# Tuning an antibody against A-type ATP synthase subunit F

A lysine projects from a helix of A-type ATP synthase subunit F, and the starting antibody surrounds it with an aspartate, a threonine and aromatic rings. Its charged tip and greasy stem offer a binder two kinds of chemistry in one side chain.

The target sequence is: MRVALVADFDTAIGFKLAGLKEVYAVTDGRQAEEVINKLTKNAEIGIIIITESLANQIRQYIKEKLYERLIPIIVEIPDKKWAPTAMEFIKDIVKRTIGIELLIG

The starting antibody Fv is: VH: QVQLQQPGAELVQPGTSVRLSCKASGYTFTNHALHWVKQRPGQGLEWIGEIVPRDDDTNYNEKFKTKATLTVDKSSSTAYMQLSSLTSEDSAVYYCTRMTTLDDDPDYWGQGTLVTVSA VL: DIQMTQSPASLSASVGETVTITCRASGNVGIFVAWYQQKQGKSPQLLVYNANKLADGVPSRFSGSESGTQYSLKINSLQPEDFGSYYCQHDFLGIYTFGSGTKLELK

Backbone model:
């Protein structure tokens, strides 16, 4: 199971540097929706992490497109500058949200 | 090893239909969308449409939505494209492909099927 | 519908030259832009995905870039095996469009 991040440029760079492979920097909700639409066509992507401000811009899309799906699971994270320990927070948030410990390579 | 196997050629008559096959192997068939692409001799590439085998969801280029019908057989890991009401304009090479949209995912293309529409 | 205008349609160049092929999108196509190479009688081969990322096994003399709605493929120091046809391609909200193609020929 693979994890993808959809976020603003600064957040995306922070998580890329912390070791997350699937990172998509977007400028607004429309681009976020475009990326999510493409990611959902690959069932290997089980978790999509998105910043709260982007999620709010596409709240209706998330509800309509993703509400009935078991995969991918949408995990919302705060809009803030993420430190090099960001992957630990991702693993912890995902584990608390779905009860599964992730191995992120 | 991922492979998309297509027959090499089909000779068909105008006004008939043909069903082209694309047999996938080397990966979990339901995990990835498959696409179909047309190339007439000496011409560029045209996207026809895609199908997601997990739920049979299809998306077509508007130009082809009355010409092409995409289906899958999950039990045989085979995708199909039916072309209807064939004319000489349908003579082309037709590729099936698993085009990547994700980092570190490779692109895979079939070898193409040459469809020749002649009386 | 978003269109990709690819230029030039044909290009003659010598081994060792540097060439640039461009595609201009008629609207916002996001980040999912790819470049393909196709040699005579063969399936297309992916060179660049997501505008600027090289596919595995592609020589570093190839590079992709974007500026606004313009996307470029640059080939530094052409080799004999680089001659053939090149296509840009975009995916926007599940609709895929290929550029019209550029035939790169030996001068």
């Amino acid at each position: 199971m693979r994890v993808a991040l959809v976020a603003d440029f600064d957040t995306a760079i922070g998580f890329k540097l912390a070791g997350l492979k699937e990172v998509y920097a977007v400028t607004d909700g429309r681009q976020a929706e475009e990326v999510i639409n493409k990611l959902t066509k690959n069932a290997e992507i089980g978790i999509i992490i998105i910043t709260e401000s982007l999620a709010n811009q596409i709240r209706q899309y998330i509800k309509e497109k993703l509400y009935e799906r078991l995969i991918p699971i949408i995990v919302e994270i705060p809009d803030k500058k993420w430190a090099p320990t960001a992957m630990e927070f991702i693993k912890d948030i995902v584990k608390r949200t779905i009860g599964i410990e992730l191995l992120i390579g | 090893q991922v492979q998309l196997q297509q027959p090499g050629a089909e000779l068909v008559q105008p006004g008939t239909s043909v069903r082209l096959s694309c047999k996938a192997s080397g990966y979990t068939f339901t995990n990835h969308a498959l696409h179909w692409v047309k190339q007439r001799p000496g011409q560029g590439l045209e996207w026809i449409g895609e199908i997601v085998p997990r739920d049979d969801d299809t998306n077509y280029n508007e130009k082809f939505k009355t010409k092409a019908t995409l289906t899958v057989d999950k039990s045989s890991s085979t995708a199909y494209m039916q072309l209807s009401s064939l004319t000489s304009e349908d003579s082309a090479v037709y590729y099936c492909t698993r085009m990547t949209t994700l980092d570190d995912d490779p692109d895979y293309w079939g070898q193409g099927t040459l469809v020749t529409v002649s009386a | 519908d978003i269109q990709m205008t690819q230029s030039p349609a044909s290009l003659s160049a010598s081994v060792g030259e540097t060439v640039t092929i461009t595609c201009r999108a008629s609207g916002n196509v996001g980040i999912f832009v790819a470049w393909y190479q196709q040699k005579q009688g063969k399936s297309p081969q992916l060179l660049v995905y997501n505008a600027n990322k090289l596919a595995d096994g592609v020589p570093s003399r190839f590079s992709g870039s974007e500026s606004g709605t313009q996307y470029s493929l640059k080939i530094n120091s052409l080799q004999p095996e680089d001659f053939g046809s090149y296509y840009c391609q975009h995916d926007f909200l599940g609709i895929y469009t290929f550029g019209s193609g550029t035939k790169l020929e030996l001068k």

Numbering is sequential along each chain, with no antibody scheme applied, and that lysine is target K38. The site also takes in target E34 and K41 on the same helix, along with nearby strands and loops. Every structure and outcome here is a computer prediction, untested at the bench. Each trial mutates the current lead, which at first is the starting design.

Trial 1. Q: Heavy-chain D105 forms a salt bridge with target R2 and a hydrogen bond with target N42, while light-chain G94 grazes target N37 and K41. What do heavy-chain D105W and light-chain G94Q do? A: They give a predicted loss, and the starting design stays. The variant has no reliable modelled position. Trading a salt bridge for a bulky ring may hurt, but the two mutations cannot be separated.

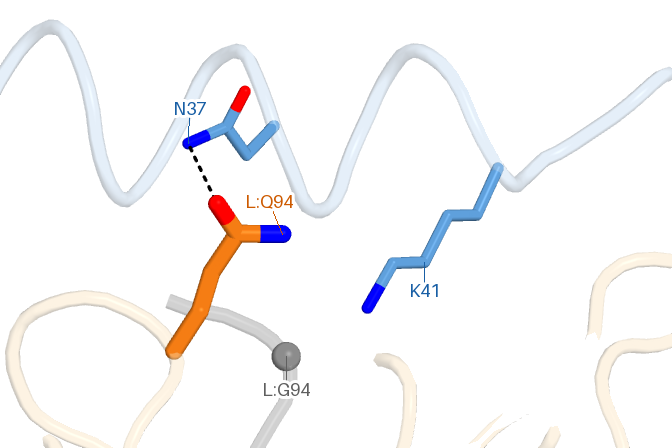
Light-chain G94Q beside target N37 and K41, with the old side chain gray, the new one orange and target residues blue. Only one of the repeated predictions is pictured each time, with dashes for its possible hydrogen bonds; the text follows the consensus of the predictions, so the two can differ.

Trial 2. Q: Heavy-chain D55 has no steady partner, heavy-chain D103 bonds through its backbone to target R2 but lies near the like-charged target E22, and light-chain G30 skims target E34. How do heavy-chain D55Q and D103E fare with light-chain G30L? A: Predicted binding is improved, and this becomes the current lead. Heavy-chain Q55 hydrogen-bonds to the backbone of target T40, and light-chain L30 rests against target Q31. Heavy-chain E103 adds a salt bridge to target K16 and a backbone hydrogen bond to target E22, while neighbouring heavy-chain D104 now pairs with target K21. Longer side chains plausibly reach new partners, though none can take sole credit.

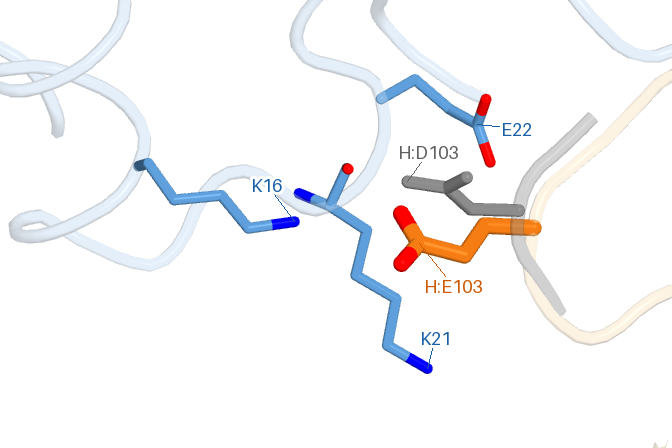
Heavy-chain D103E with target K16, K21 and E22.

Trial 3. Q: Heavy-chain D105 now only brushes target N42, whereas light-chain F32 nestles among target Y24, E34, V35 and K38. What about heavy-chain D105E with light-chain F32M? A: The calculation disfavors the pair, so it is dropped. No dependable arrangement emerges, but flexible methionine may cover this patch less well than a flat ring.

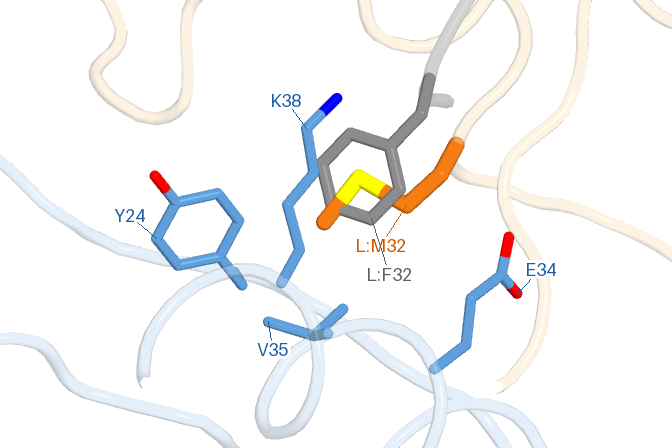
Light-chain F32M with target Y24, E34, V35 and K38.

Trial 4. Q: Heavy-chain L102 sits against target R2, E22, N42 and I45, and light-chain D91 pairs with target K38. What follows from heavy-chain L102A and light-chain D91N? A: A large predicted loss follows, and the current lead stands. The complex is too uncertain to inspect. Alanine gives up nonpolar bulk and asparagine gives up a charge, and either could be responsible.

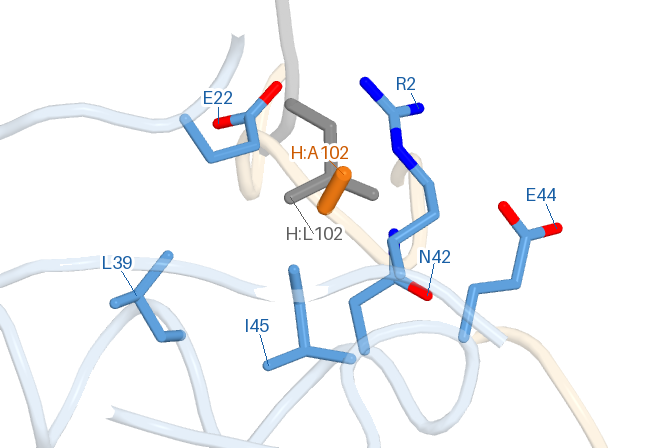
Heavy-chain L102A, laid onto the earlier design's pose, near target R2, E22, N42 and I45.

Trial 5. Q: Light-chain F32 covers the patch around target Y24 and V35, and light-chain F92 leans on target E34. What happens with light-chain F32S and F92M? A: Predicted binding is sharply reduced, and neither is kept. There are no trustworthy new contacts to read, but small, polar serine seems a poor substitute for a ring on a partly hydrophobic surface.

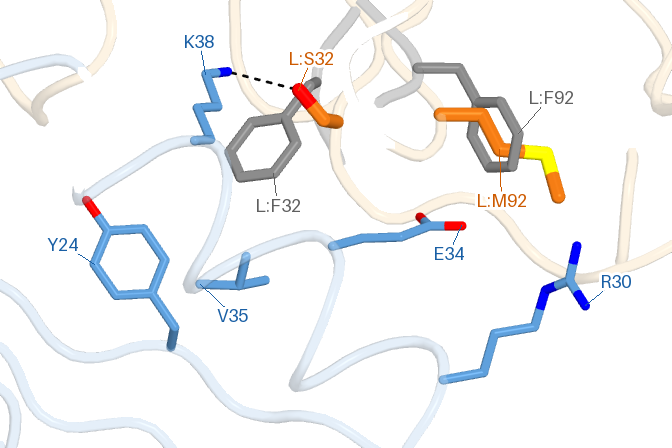
Light-chain F32S and F92M with target Y24, R30, E34, V35 and K38.

Trial 6. Q: Heavy-chain E103 engages target K16 with its charge and target R2 and E22 with its backbone, while light-chain G94 hardly reaches target N37 and K41. How do heavy-chain E103V and light-chain G94L perform? A: They are strongly disfavored by the calculation and set aside, with no clear placement on the target. Branched valine might distort the heavy-chain loop, or leucine might sit badly beside polar target side chains.

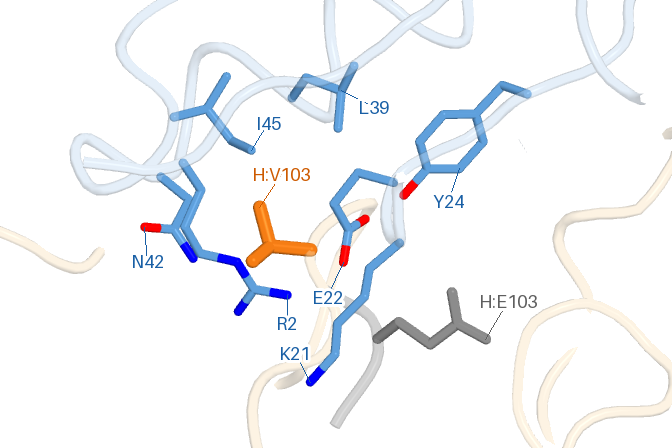
Heavy-chain E103V, superimposed on the earlier design's pose, near target R2, K21 and E22.

Trial 7. Q: Heavy-chain N31 touches target A43 and shares a backbone hydrogen bond with it, and heavy-chain L102 lies against target I45 and its neighbours. What is the effect of heavy-chain N31I plus L102A? A: The pair is predicted to be very harmful and is discarded. Its geometry is unresolved. A second large loss involving heavy-chain L102A suggests the leucine matters, although that mutation has company both times.

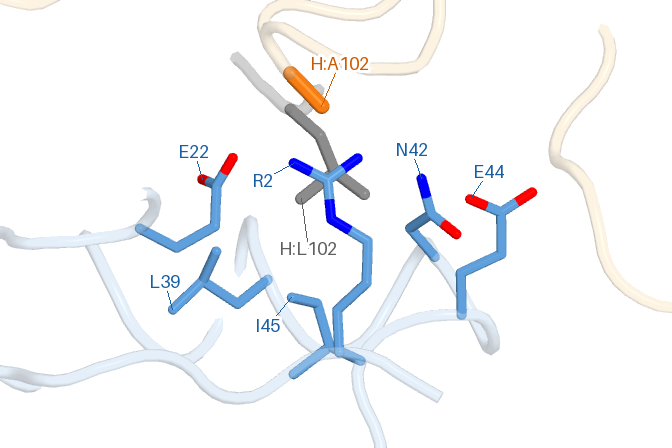
Heavy-chain L102A, placed on the earlier design's pose, with target R2, E22, L39 and I45.

Trial 8. Q: Heavy-chain D104 forms a salt bridge with target K21, and light-chain F32 contacts target Y24, E34, V35 and K38. Where do heavy-chain D104E and light-chain F32A take the design? A: Predicted binding is greatly reduced, so the current lead remains. No convincing complex is modelled. Because glutamate preserves the charge, the missing ring is the likelier cause.

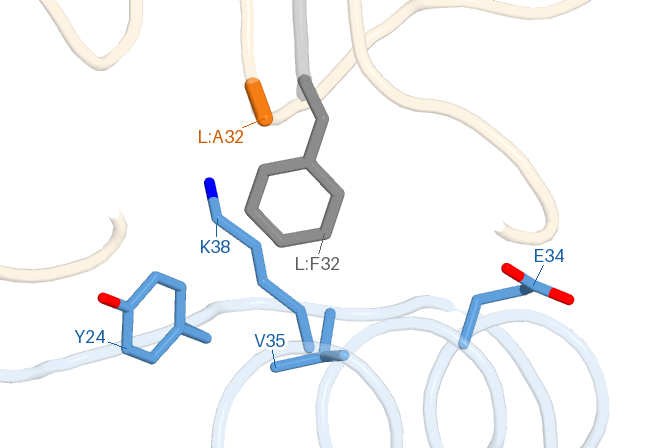
Light-chain F32A beside target Y24, E34, V35 and K38.

Trial 9. Q: Heavy-chain Q55 bonds to the backbone of target T40, and heavy-chain E103 to target R2, K16 and E22. What comes of the heavy-chain reversion Q55D together with heavy-chain E103P? A: The result is a large predicted loss with no settled binding mode, and both are dropped. Proline lacks a backbone NH and restricts loop shape, which may matter where the backbone makes contacts. The shorter aspartate may also miss target T40.

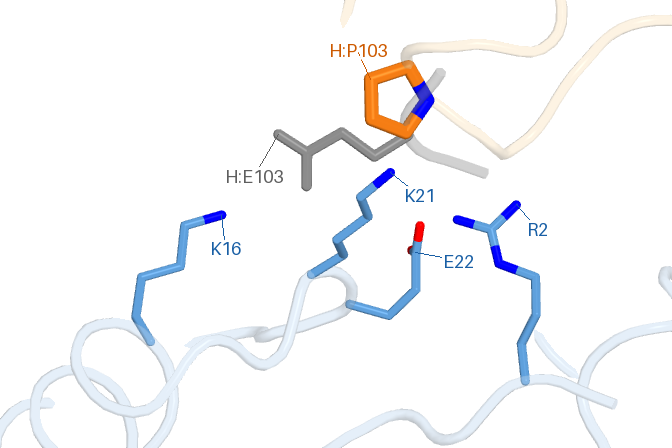
Heavy-chain E103P, overlaid on the earlier design's pose, with target R2, K16, K21 and E22.

Trial 10. Q: Heavy-chain N31 meets target A43, and heavy-chain L102 fits among target R2, E22, N42 and I45. What about heavy-chain N31L and L102Y? A: The calculation strongly disfavors them, and they go no further. The contacts cannot be assigned with confidence. With both alanine and tyrosine appearing in losses, heavy-chain position 102 may need something leucine-sized, though the change at heavy-chain 31 could contribute.

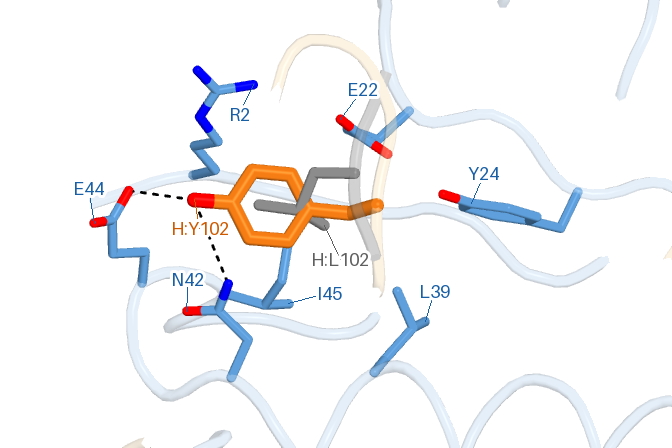
Heavy-chain L102Y among target R2, E22, Y24, N42 and I45.

Trial 11. Q: Light-chain F92 and L93 both press against target E34. What do light-chain F92L and L93D do? A: They bring a predicted gain and join the current lead. Both new residues only graze target E34, so the contacts do not explain the improvement.

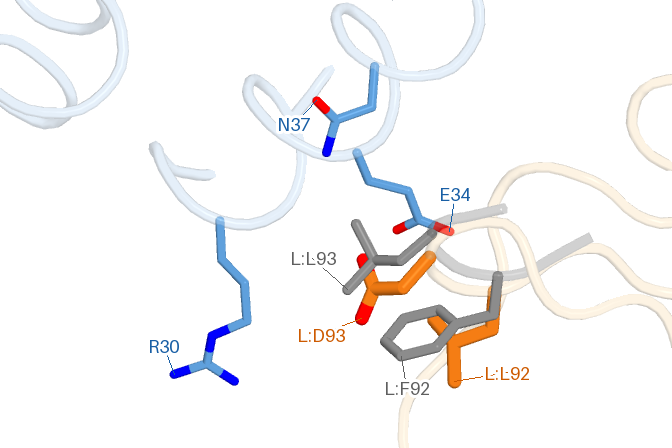
Light-chain F92L and L93D with target R30, E34 and N37.

Trial 12. Q: Heavy-chain P106 makes no consistent target contact, and light-chain G94 just brushes target K41. How does the design respond to heavy-chain P106L and light-chain G94N? A: Predicted binding is much reduced, and the pair is rejected. The variant cannot be placed reliably. The proline may shape the third heavy-chain binding loop without touching the target, but this trial cannot establish that.

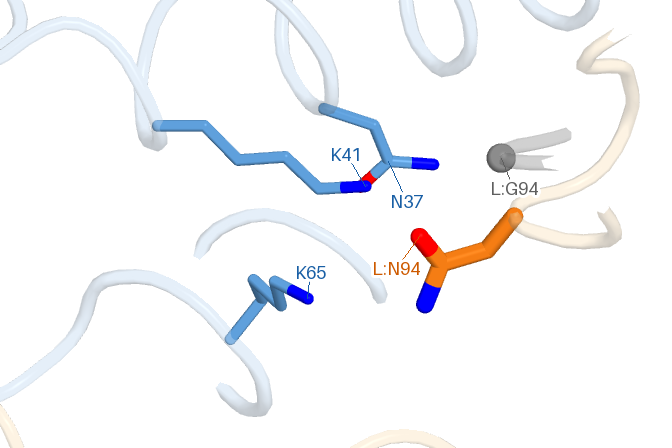
Light-chain G94N with target N37, K41 and K65.

Trial 13. Q: Heavy-chain E103 still engages target R2, K16 and E22, while light-chain V29 has no regular target partner. What happens with heavy-chain E103S and light-chain V29I? A: Together they are predicted to be very harmful, and the current lead holds. No firm structure is available, but valine, proline and serine at heavy-chain 103 have now all accompanied large losses, hinting that an acid suits this spot near target lysines.

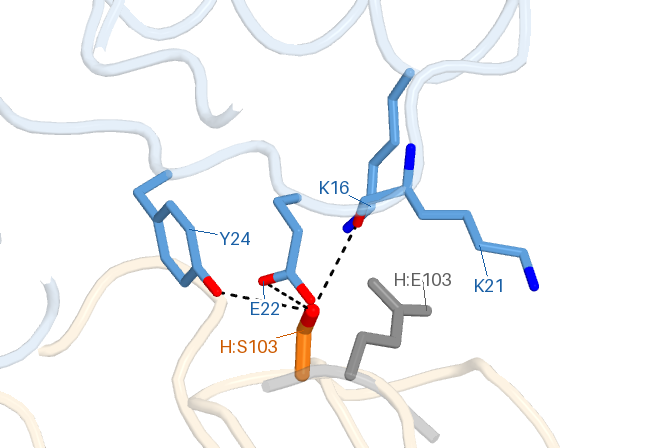
Heavy-chain E103S with target K16, K21, E22 and Y24.

Trial 14. Q: Light-chain D91 makes a salt bridge with target K38, and light-chain L92 lightly touches target E34. What do light-chain D91G and L92R change? A: They produce a large predicted loss and are not retained. Light-chain G91 bonds to target K38 through its backbone, light-chain R92 lies against target E34, and light-chain D93 gains a backbone hydrogen bond to that glutamate. These contacts apparently cannot replace the salt bridge, though the arginine may carry its own cost.

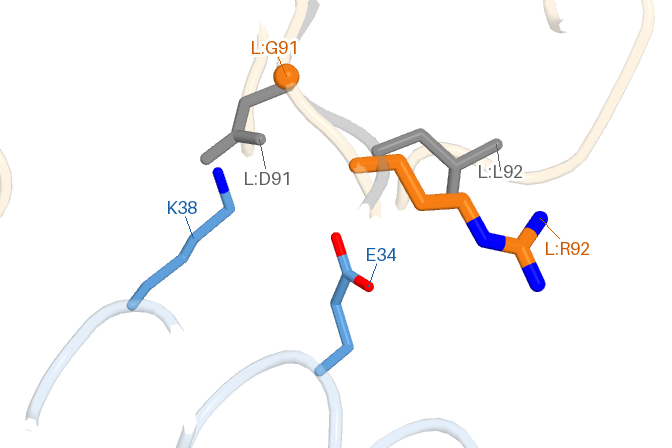
Light-chain D91G and L92R with target E34 and K38.

Trial 15. Q: Heavy-chain N59 and light-chain G94 each make glancing contact with target K41. How do heavy-chain N59H and light-chain G94N fare? A: The calculation favors the pair, which enters the current lead. Light-chain N94 hydrogen-bonds to target N37 and K41, light-chain D91 gains packing against target K38, and heavy-chain H59 stays peripheral. The new amide plausibly suits its polar neighbours, though it is not tested alone. Its presence here also points to heavy-chain P106L as the likelier problem in trial 12.

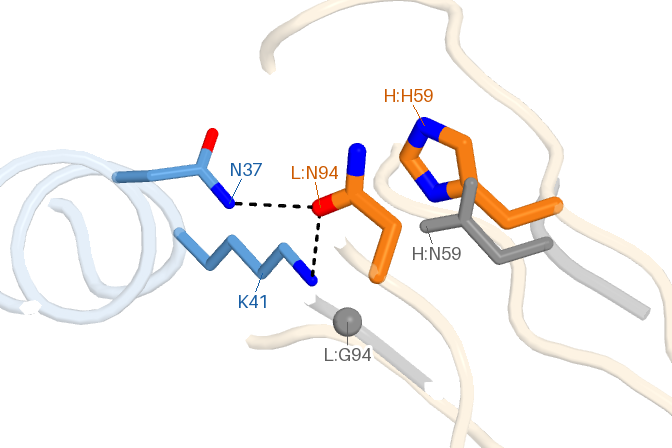
Light-chain G94N and heavy-chain N59H with target N37 and K41.

Trial 16. Q: Heavy-chain H59 and light-chain Y96 skim target K41, while heavy-chain D104 pairs with target K21. What results from heavy-chain H59K and D104N with light-chain Y96H? A: The trio is strongly disfavored by the calculation and left behind. Without a credible model of the complex, the reason is tentative: removing an acid and adding a base probably suits this lysine-rich surface poorly.

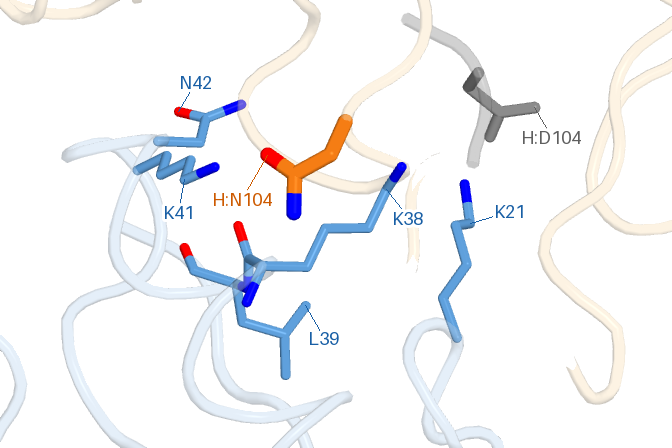
Heavy-chain D104N, laid onto the earlier design's pose, with target K21, K38, K41 and N42.

Trial 17. Q: Light-chain A55 has no stable target contact, and light-chain Y96, originally bonded to target K38, now only grazes target K41. What about light-chain A55G and Y96S? A: They are predicted to be helpful, and both are kept. Neither new residue steadily touches the target. Light-chain D91 gains a backbone hydrogen bond to target K38, while heavy-chain E103 loses its links to target R2 and K16, and light-chain L30 loses contact with target E34. The loops may settle differently, but the contacts give no clear explanation.

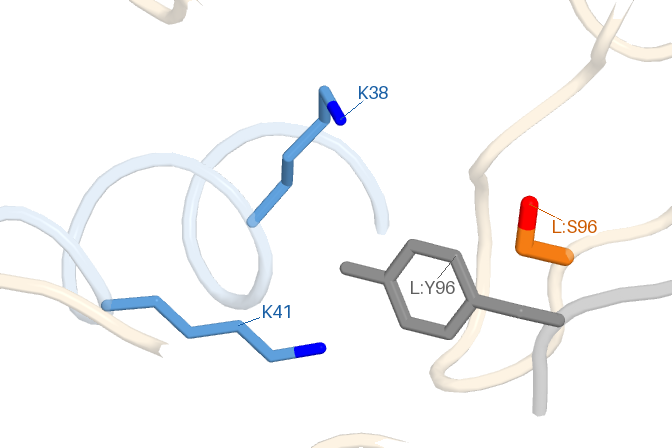
Light-chain Y96S with target K38 and K41.

The design from trial 17 is the overall best, with a confidently modelled interface and a large predicted gain over the start. It carries heavy-chain D55Q, N59H and D103E, and light-chain G30L, A55G, F92L, L93D, G94N and Y96S.

Its sequence is: VH: QVQLQQPGAELVQPGTSVRLSCKASGYTFTNHALHWVKQRPGQGLEWIGEIVPRQDDTHYNEKFKTKATLTVDKSSSTAYMQLSSLTSEDSAVYYCTRMTTLEDDPDYWGQGTLVTVSA VL: DIQMTQSPASLSASVGETVTITCRASGNVLIFVAWYQQKQGKSPQLLVYNANKLGDGVPSRFSGSESGTQYSLKINSLQPEDFGSYYCQHDLDNISTFGSGTKLELK

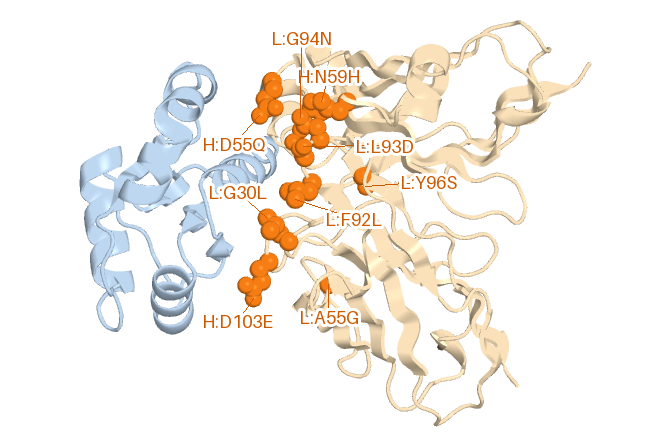
The whole final complex, with the target pale blue, the binder pale orange and side chains that differ from the start as orange spheres.

What does this target want from a binder? Mutations come in groups here, so each preference is an inference. The predictions favor acids facing its lysines: light-chain D91 at target K38, heavy-chain D104 at target K21, and the never-mutated heavy-chain E50 at target K41. They also favor an acid at heavy-chain 103, although its salt bridge to target K16 appears dispensable.

Between those charges, the predictions favor an aromatic ring at light-chain 32 against target Y24, V35 and K38, and a leucine at heavy-chain 102 against target I45 and its neighbours. Amides suit the polar edges, with heavy-chain Q55 reaching target T40 and light-chain N94 reaching target N37 and K41. Light-chain 92 and 96 can do without rings.

The changes to avoid, on these predictions, are neutralizing the lysine-facing acids, removing the light-chain F32 ring, shrinking or enlarging heavy-chain L102, and probably replacing heavy-chain P106.